Antibody replacements against a spider PDZ domain

The target is a PDZ domain-containing protein from the spider family Nephilidae: MSAKCIWVQLNGPPWGFRMKEEIKGDGASLVVSRVNSKGREQGLKEGDRVLSVNGQPTAEMTHADAQRVIRESSSGIELQIERYSI

The starting binder is an antibody Fv: VH: QVQLVQSGAEVKETGESLNISCKVSGNSSTYYTVSWVRQMPGNGLEWMGRIFVGDSFTNYRPSFQGHVTISADKSTSTAYLQWRSLKASDTAMYYCARPVVVRIPGTGSSHLIFIWGQGTMVTVSS VL: EIVMTQSPLTLPVTPGAPASISCRSSQSLLDYDGYNYLDWYLQKPGQSPQLLIYLVSNRASGVPDRFSGSGSGTDFTLKISRVEAEDVGVYYCMQTLFDYDFGQGTRLEIK

Here is the predicted structure of the unmutated complex.
């Protein structure tokens, strides 16, 4: 099992995904919880851990802050995600 | 601007292998997908699956999993649909299709819509 | 997998008359973002499918305003206010929420 860091470009709202907070050990992470076809076509998958939004690390954000940054974007956003493969 | 050009019609016998192609031109994106859609004679359209050309990751409709192989060569921007052993029931028109972005008028919102190749007719005789 | 059911399957129309095509999905196509992920394609005789309407009601570039779409959730309608000879072909609804599923198609014919 290995993890990959992947850059995903999303081409405007609607963004095609939702996130949820997952608590593991002492920390929380933002995880893609649902992806529709638009999100999937652009390279997102359910279970992806969101590491940054437009270059800003999610470790420096609350879930509400990340949602706000995405919602306030009127054009494309760039996500960095971590994906595990078997 | 983006165009999909498919390989020519094929007439084959049961049990033969086949590889048909879809060349994407005019593409400015480094990341895109190609889907394959089957249309059996006198019937409607069926999405078969897709490939992410940049990394060759594939998704199949479950009914097609294991029956066909979708592949791509990113250096030539060409996607492929391959059968190891054709059946008479594989007789159909096969389209490739590629999502492109369209903007919703008066908004910053976008949607992905298909543009289509011209189709490849595959006829399999028993 | 979403079952898409169109009616009628064959639609003979007198030139100049209105036409209406129904599309019903087995699951709601309304996503949490407020959009209904339903597109309409037209396949003219001998041609590849071409986009007609996206996200229920948005006409694709070059599509005449006699074409309109409506609906929400599981029930969608394509209308042609005045059918012309060039409108002959097979009309497909397509859900785009969970991969892709097409309706069976509605063959529009001039009678």
């Amino acid at each position: 099992m290995s993890a990959k860091c992947i850059w995903v470009q999303l081409n405007g709202p609607p963004w095609g995904f939702r996130m949820k907070e997952e608590i593991k050990g002492d920390g929380a992470s933002l995880v893609v919880s649902r992806v529709n076809s638009k999100g999937r076509e652009q390279g997102l998958k359910e279970g992806d851990r969101v590491l940054s939004v437009n270059g800003q690390p999610t470790a420096e954000m609350t879930h509400a802050d990340a949602q706000r940054v995405i919602r306030e974007s009127s054009s494309g956003i760039e996500l960095q995600i971590e994906r595990y493969s078997i | 601007q983006v165009q999909l050009v498919q390989s020519g019609a094929e007439v084959k016998e049961t049990g033969e292998s086949l590889n048909i192609s879809c060349k994407v031109s005019g593409n400015s994106s480094t990341y895109y997908t190609v889907s394959w859609v089957r249309q059996m004679p006198g019937n409607g359209l069926e999405w078969m699956g897709r490939i992410f050309v940049g990394d060759s990751f594939t998704n199949y409709r479950p009914s097609f999993q294991g029956h066909v192989t979708i592949s791509a060569d990113k250096s030539t921007s060409t996607a492929y649909l391959q059968w190891r052993s054709l059946k008479a029931s594989d007789t159909a028109m096969y389209y490739c299709a590629r999502p492109v972005v369209v903007r919703i008028p008066g908004t910053g919102s976008s949607h992905l819509i298909f543009i289509w190749g011209q189709g490849t007719m595959v006829t399999v005789s028993s | 997998e979403i079952v898409m059911t169109q009616s009628p399957l064959t639609l003979p129309v007198t030139p100049g008359a209105p036409a209406s095509i129904s599309c019903r999905s087995s699951q709601s196509l309304l996503d949490y973002d407020g959009y209904n992920y339903l597109d309409w394609y037209l396949q003219k005789p001998g041609q590849s499918p071409q986009l007609l309407i996206y996200l229920v009601s948005n006409r694709a570039s070059g599509v005449p305003d006699r074409f309109s779409g409506s609906g929400s959730g599981t029930d969608f309608t394509l209308k042609i206010s005045r059918v012309e000879a060039e409108d002959v072909g097979v009309y497909y609804c397509m859900q785009t929420l969970f991969d892709y599923d097409f309706g069976q198609g509605t063959r529009l014919e001039i009678k």

Residues are numbered sequentially along each chain, not by an antibody convention. The site on the target includes a loop from Asn11 to Pro14, Arg18 on a strand, and a stretch from Asn36 to Lys45 with a helical middle. The heavy chain meets the loop and the helix, while the light chain lies mainly over Pro14, Arg18, Asn36 and Ser37.

Every structure and binding effect here comes from a computer model, and none is measured. Each mutant is built from and compared with the reference, the best design up to that point.

1. What happens with heavy-chain Ser110 to Asp plus light-chain Thr96 to Ile, Leu97 to Thr and Phe98 to Glu? Prediction: the mutant ranks far lower. In the reference, Ser110 hydrogen-bonds to target Asn11, Pro13 and Lys38, while the backbones of Thr96 and Leu97 bond to target Ser37. The model cannot place the mutant reliably, so its contacts are unknown and no single replacement can be blamed.

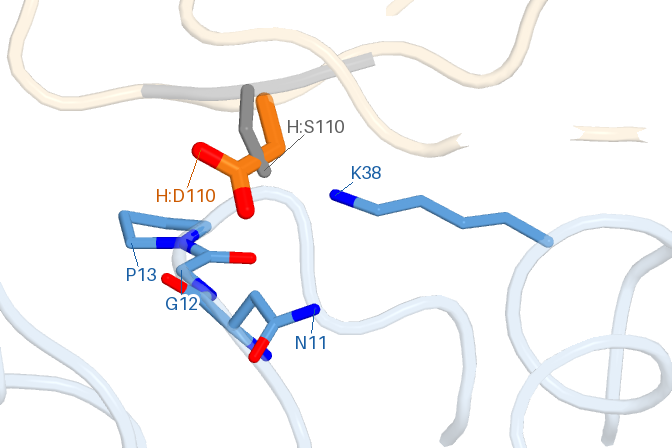
Heavy-chain Ser110 to Asp beside target Asn11, Gly12, Pro13 and Lys38, with the old side chain gray, the new one orange and the target blue. Throughout, dashed lines are the polar contacts of just the one model drawn; the text goes by what most predictions agree on, which may be fewer bonds.

2. How does heavy-chain His111 to Trp fare? Prediction: it strengthens binding. The histidine only grazes target Lys38, whereas tryptophan rests against both Lys38 and Pro14. Light-chain Tyr37 also gains contact with that proline. Aromatic rings pair well with proline, and the larger ring probably covers surface that histidine leaves open. This mutant becomes the reference.

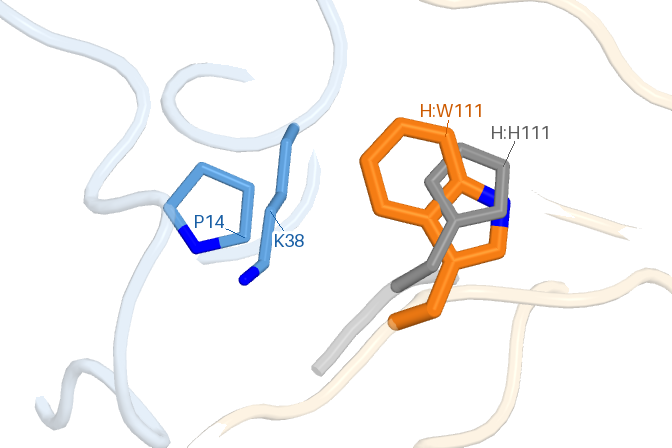
Heavy-chain His111 to Trp with target Pro14 and Lys38.

3. What about heavy-chain Ser109 to Asn with light-chain Tyr32 to Val, Tyr37 to Leu and Leu97 to Ile? Prediction: affinity falls steeply. Hydrogen bonds to the target disappear at every replaced position: Ser109 to Pro13, Tyr32 to the backbone of Phe17 and Arg18, Tyr37 to Asn36, and Leu97 to Ser37. Mostly nonpolar contact remains, and the combined loss may explain the drop.

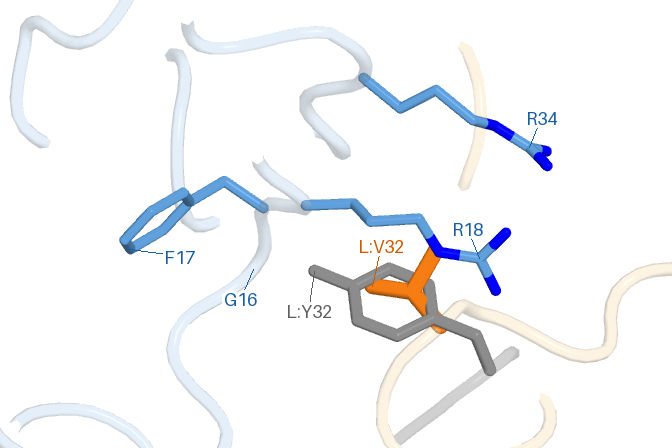
Light-chain Tyr32 to Val with target Phe17, Arg18 and Arg34.

4. What follows from heavy-chain Thr33 to Arg and Pro99 to Thr, with light-chain Tyr35 to Ile and Phe98 to Tyr? Prediction: the mutant is much less likely to bind. Thr33 and Pro99 both meet target Glu41 in the reference, while Tyr35 touches target Pro14 and Phe98 touches target Arg34. Disturbing the fit around Glu41 could matter, but the modelled complex is too uncertain to show it.

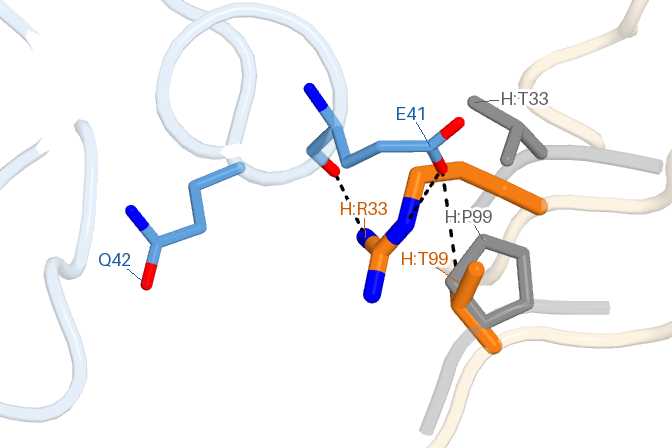
Heavy-chain Thr33 to Arg and Pro99 to Thr with target Glu41 and Gln42.

5. What does heavy-chain Ser109 to Tyr do alone? Prediction: binding is about unchanged. Serine's hydrogen bond to the backbone of target Pro13 gives way to a ring lying against that proline, apparently an even trade. The reference keeps its serine.

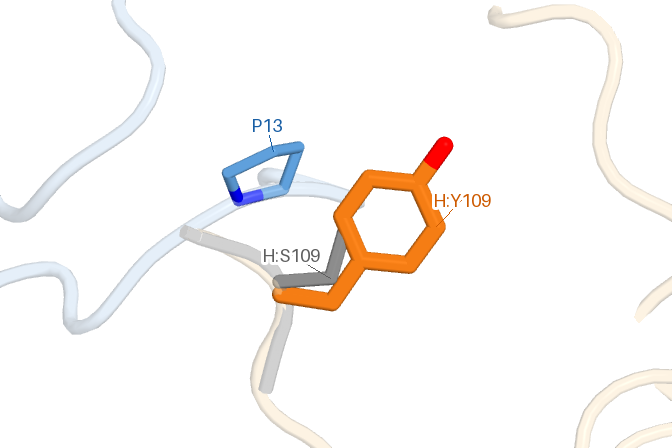
Heavy-chain Ser109 to Tyr with target Pro13.

6. How do heavy-chain Phe57 to Tyr and Ser109 to Thr combine with light-chain Tyr32 to Asp and Tyr35 to Asp? Prediction: the mutant binds more weakly. Asp32 forms salt bridges with target Arg18 and Arg34 but gives up the tyrosine's backbone bonds. Tyr57 still touches target Lys45, and Thr109 loses the bond to target Pro13. Asp35 sets a charge against nonpolar target Pro14, one plausible cost that the new salt bridges do not repay.

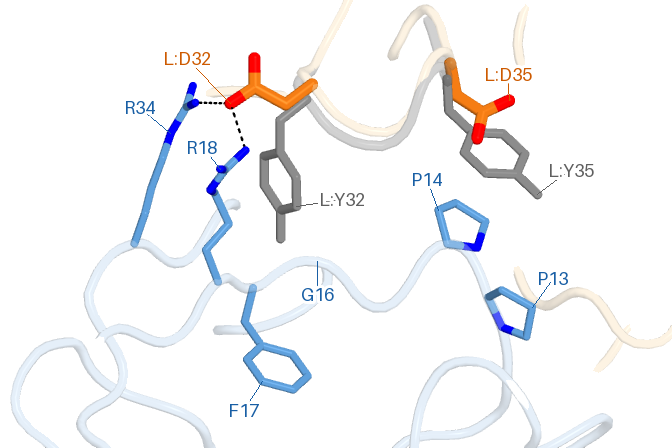
Light-chain Tyr32 to Asp and Tyr35 to Asp with target Pro14, Phe17, Arg18 and Arg34.

7. Where do heavy-chain Thr33 to Ile, Phe52 to Tyr and Ser109 to Arg, plus light-chain Val56 to Ala, leave the design? Prediction: it ranks lower. Ile33 cannot hydrogen-bond to target Glu41, Tyr52 shifts from Glu41 toward target Lys45, and heavy-chain Arg50 loses its salt bridge to Glu41. Stripping partners from this carboxylate is a likely cause. Arg109 leans on target Pro13, and light-chain position 56 has no lasting contact either way.

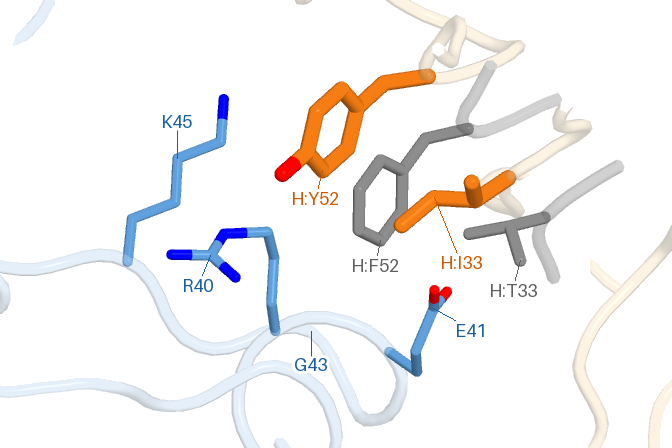
Heavy-chain Phe52 to Tyr and Thr33 to Ile with target Arg40, Glu41 and Lys45.

8. What is the effect of heavy-chain Phe57 to Asp? Prediction: affinity rises. Phenylalanine merely lies against target Lys45, while aspartate forms a salt bridge with it. Heavy-chain Phe52 picks up contact with the lysine too. Matching the positive charge seems more useful here than offering a ring, and Asp57 joins the reference.

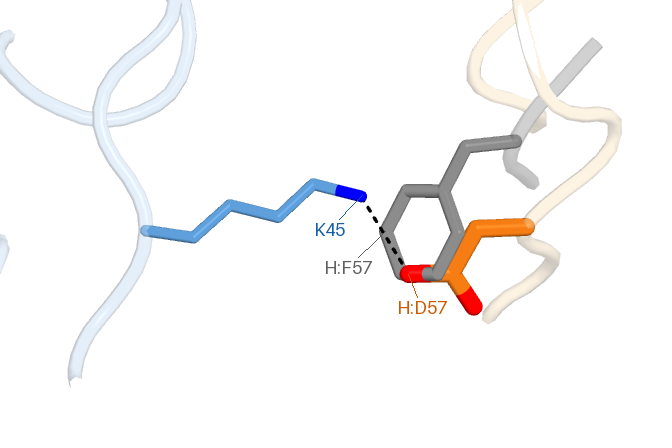
Heavy-chain Phe57 to Asp with target Lys45.

9. What comes of heavy-chain Tyr31 to Leu, Val101 to Thr and Ser109 to Val, with light-chain Leu97 to Ile? Prediction: the rank hardly moves. Leu31 loses touch with target Gly43, and Val109 cannot make serine's bond to target Pro13. Thr101 trades contact with target Lys38 and Gln42 for a hydrogen bond to target Asn11, and the Ile97 backbone bonds to target Ser37. Gains and losses may cancel, and the reference stays.

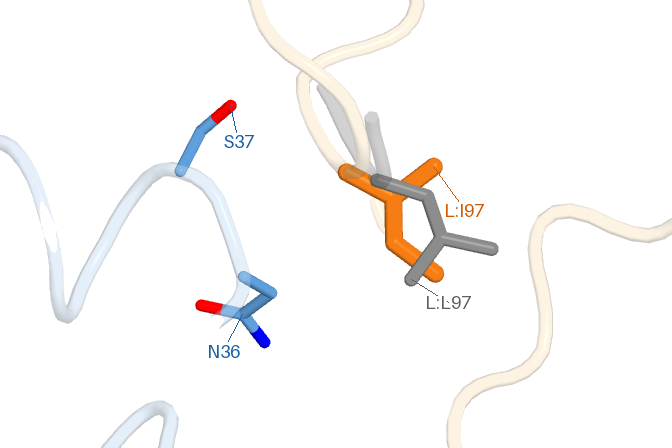
Light-chain Leu97 to Ile with target Asn36 and Ser37.

10. How about heavy-chain Arg50 to Phe, Asp57 to Ser and Ser110 to Thr, with light-chain Tyr32 to Val? Prediction: this set weakens binding. Thr110 keeps serine's hydrogen bonds, and Val32 still touches target Arg18. The clearer losses are the salt bridges from Arg50 to target Glu41 and from Asp57 to target Lys45. They probably outweigh any relief from removing Arg50's positive charge near target Arg40.

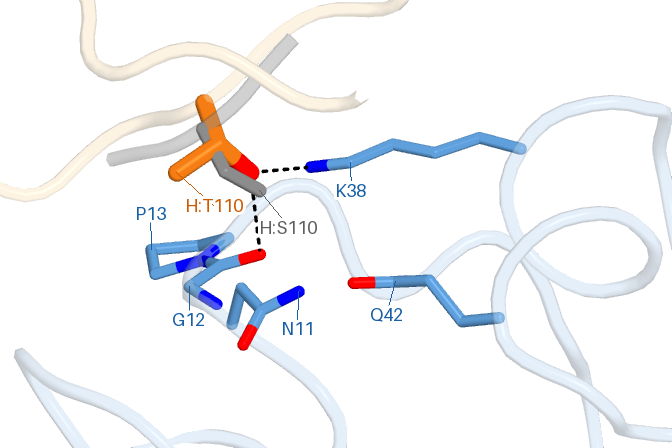
Heavy-chain Ser110 to Thr with target Asn11, Gly12, Pro13 and Lys38.

11. What does light-chain Leu97 to Pro change? Prediction: the mutant is less likely to bind. Both residues only brush target Asn36 and Ser37 in this comparison, but nearby light-chain Asp99 loses its backbone hydrogen bond to Ser37. Proline restricts backbone geometry, so the cost may lie in the shape of the loop.

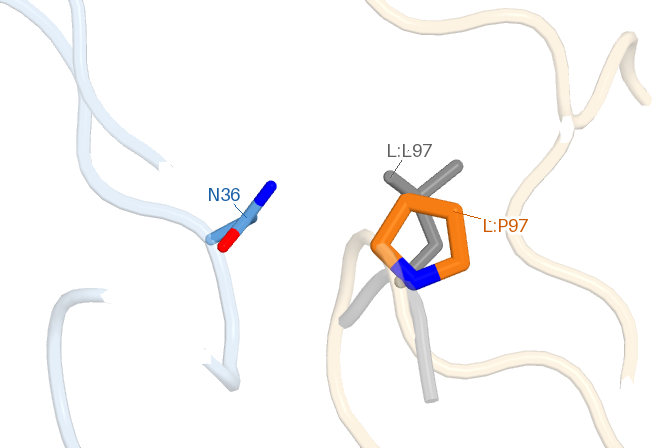
Light-chain Leu97 to Pro with target Asn36.

12. What happens with heavy-chain Ser109 to Arg, Trp111 to Arg and Leu112 to Val, plus light-chain Asp33 to Gly? Prediction: the mutant binds far more weakly. Trp111 and Leu112 had together covered target Pro14, Ser37, Lys38 and Glu41, but their replacements make only glancing contact. Arg109 and Gly33 contribute little. The antibody shifts on the target and loses the salt bridge from heavy-chain Asp57 to Lys45, suggesting that the bulky pair helps seat it.

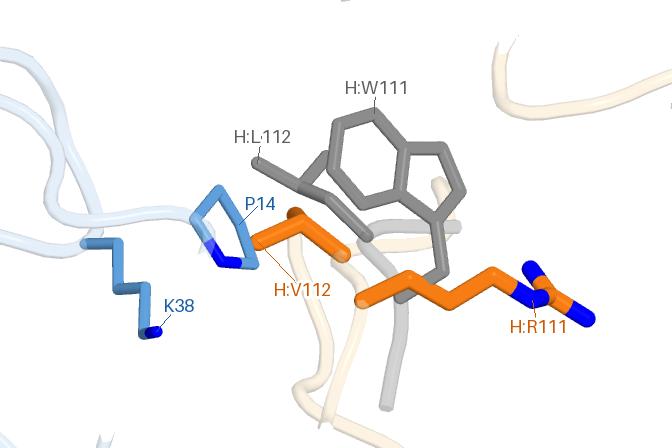
Heavy-chain Leu112 to Val and Trp111 to Arg with target Pro14 and Lys38, the old binder overlaid on the new pose.

13. What results from heavy-chain Thr33 to Ser with light-chain Tyr32 to Ser, Leu55 to Asn and Thr96 to Ser? Prediction: the mutant binds more tightly. Ser33 keeps the hydrogen bond to target Glu41, and Ser32 still touches target Arg18. Asn55 loses contact with target Pro14, and Ser96 loses the bond to target Ser37, so the replaced residues do not themselves explain the gain. It may come from target Arg40, which now hydrogen-bonds to heavy-chain Tyr31 and forms a salt bridge with heavy-chain Asp57. All four replacements enter the reference, with none singled out for credit.

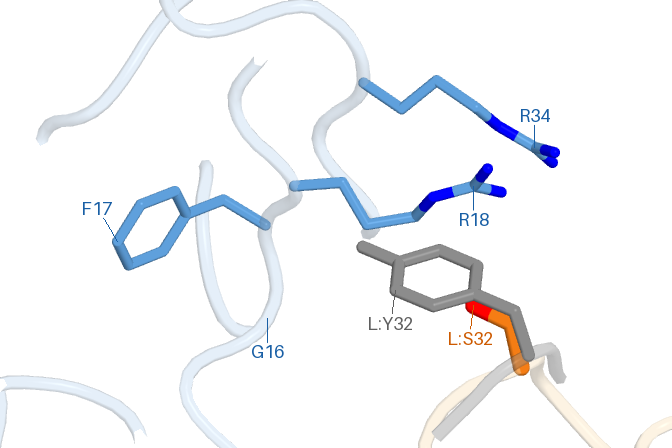
Light-chain Tyr32 to Ser with target Phe17, Arg18 and Arg34.

14. What does heavy-chain Ser109 to Arg do by itself? Prediction: affinity stays roughly level. Arginine loses the hydrogen bond to target Pro13 but remains against it, much as tyrosine did. That bond appears dispensable, and the reference is unchanged.

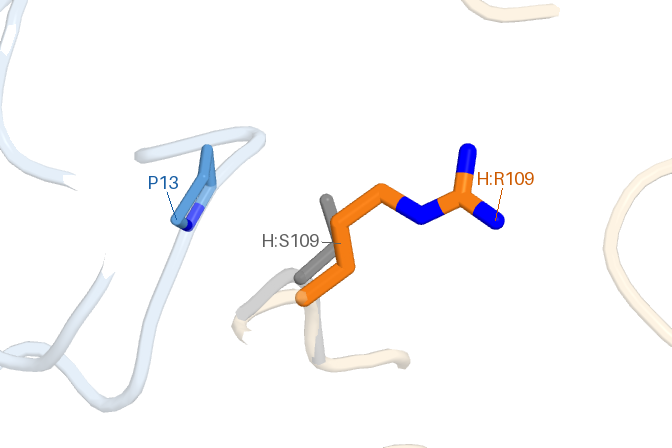
Heavy-chain Ser109 to Arg with target Pro13.

15. How does heavy-chain Ser33 to Arg fare? Prediction: it ranks lower. Although its charge is opposite to that of target Glu41, arginine bonds to the glutamate's backbone and forms no salt bridge. Target Arg40 also loses its links to heavy-chain Tyr31 and Asp57. The long, positive side chain probably disturbs a spot suited to a small hydroxyl group.

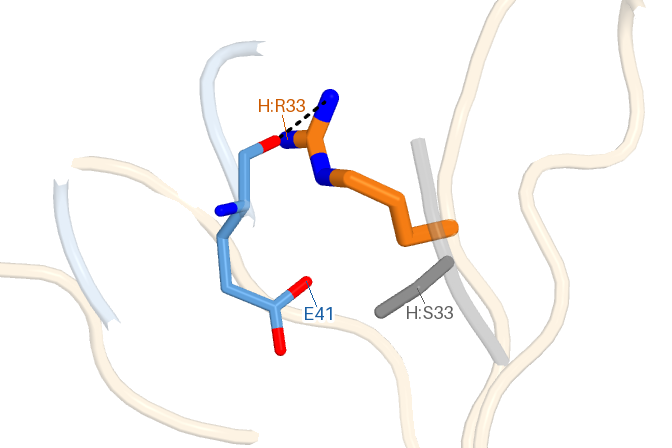
Heavy-chain Ser33 to Arg with target Glu41.

The best design is mutant 13, which ranks far above the start and has a confidently modelled interface. It carries heavy-chain Ser33, Asp57 and Trp111 and light-chain Ser32, Asn55 and Ser96.

Its sequence is: VH: QVQLVQSGAEVKETGESLNISCKVSGNSSTYYSVSWVRQMPGNGLEWMGRIFVGDSDTNYRPSFQGHVTISADKSTSTAYLQWRSLKASDTAMYYCARPVVVRIPGTGSSWLIFIWGQGTMVTVSS VL: EIVMTQSPLTLPVTPGAPASISCRSSQSLLDSDGYNYLDWYLQKPGQSPQLLIYNVSNRASGVPDRFSGSGSGTDFTLKISRVEAEDVGVYYCMQSLFDYDFGQGTRLEIK

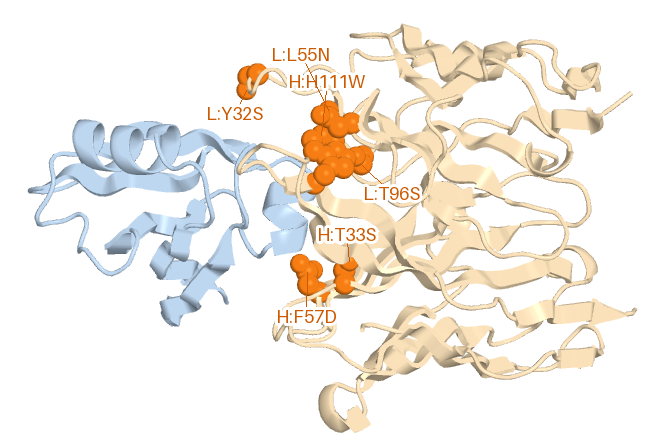
The whole final complex, with the target pale blue, the binder pale orange and side chains that differ from the start as orange spheres.

For this target, the predictions favor matched charges around the helix and an aromatic ring against Pro14. Target Glu41 is best served by a small hydroxyl side chain at heavy-chain position 33, alongside heavy-chain Arg50 and light-chain Tyr100. Target Lys45 and Arg40 suit aspartate at heavy-chain position 57. In the third heavy-chain loop, Trp111 covers target Pro14, Leu112 lies against target Lys38 and Glu41, and Ser110 hydrogen-bonds to the target's loop and Lys38. The light chain holds target Asn36 through Asp31 and Tyr37, and target Ser37 through the backbone of Leu97 and Asp99.

Heavy-chain position 109 tolerates quite different side chains, and light-chain position 32 need not be aromatic. The predictions argue against arginine at heavy-chain position 33 and proline at light-chain position 97. Less directly, since the evidence comes from combined replacements, they also discourage removing the salt bridges to target Glu41 and Lys45 or giving up the hydrophobic bulk at heavy-chain positions 111 and 112.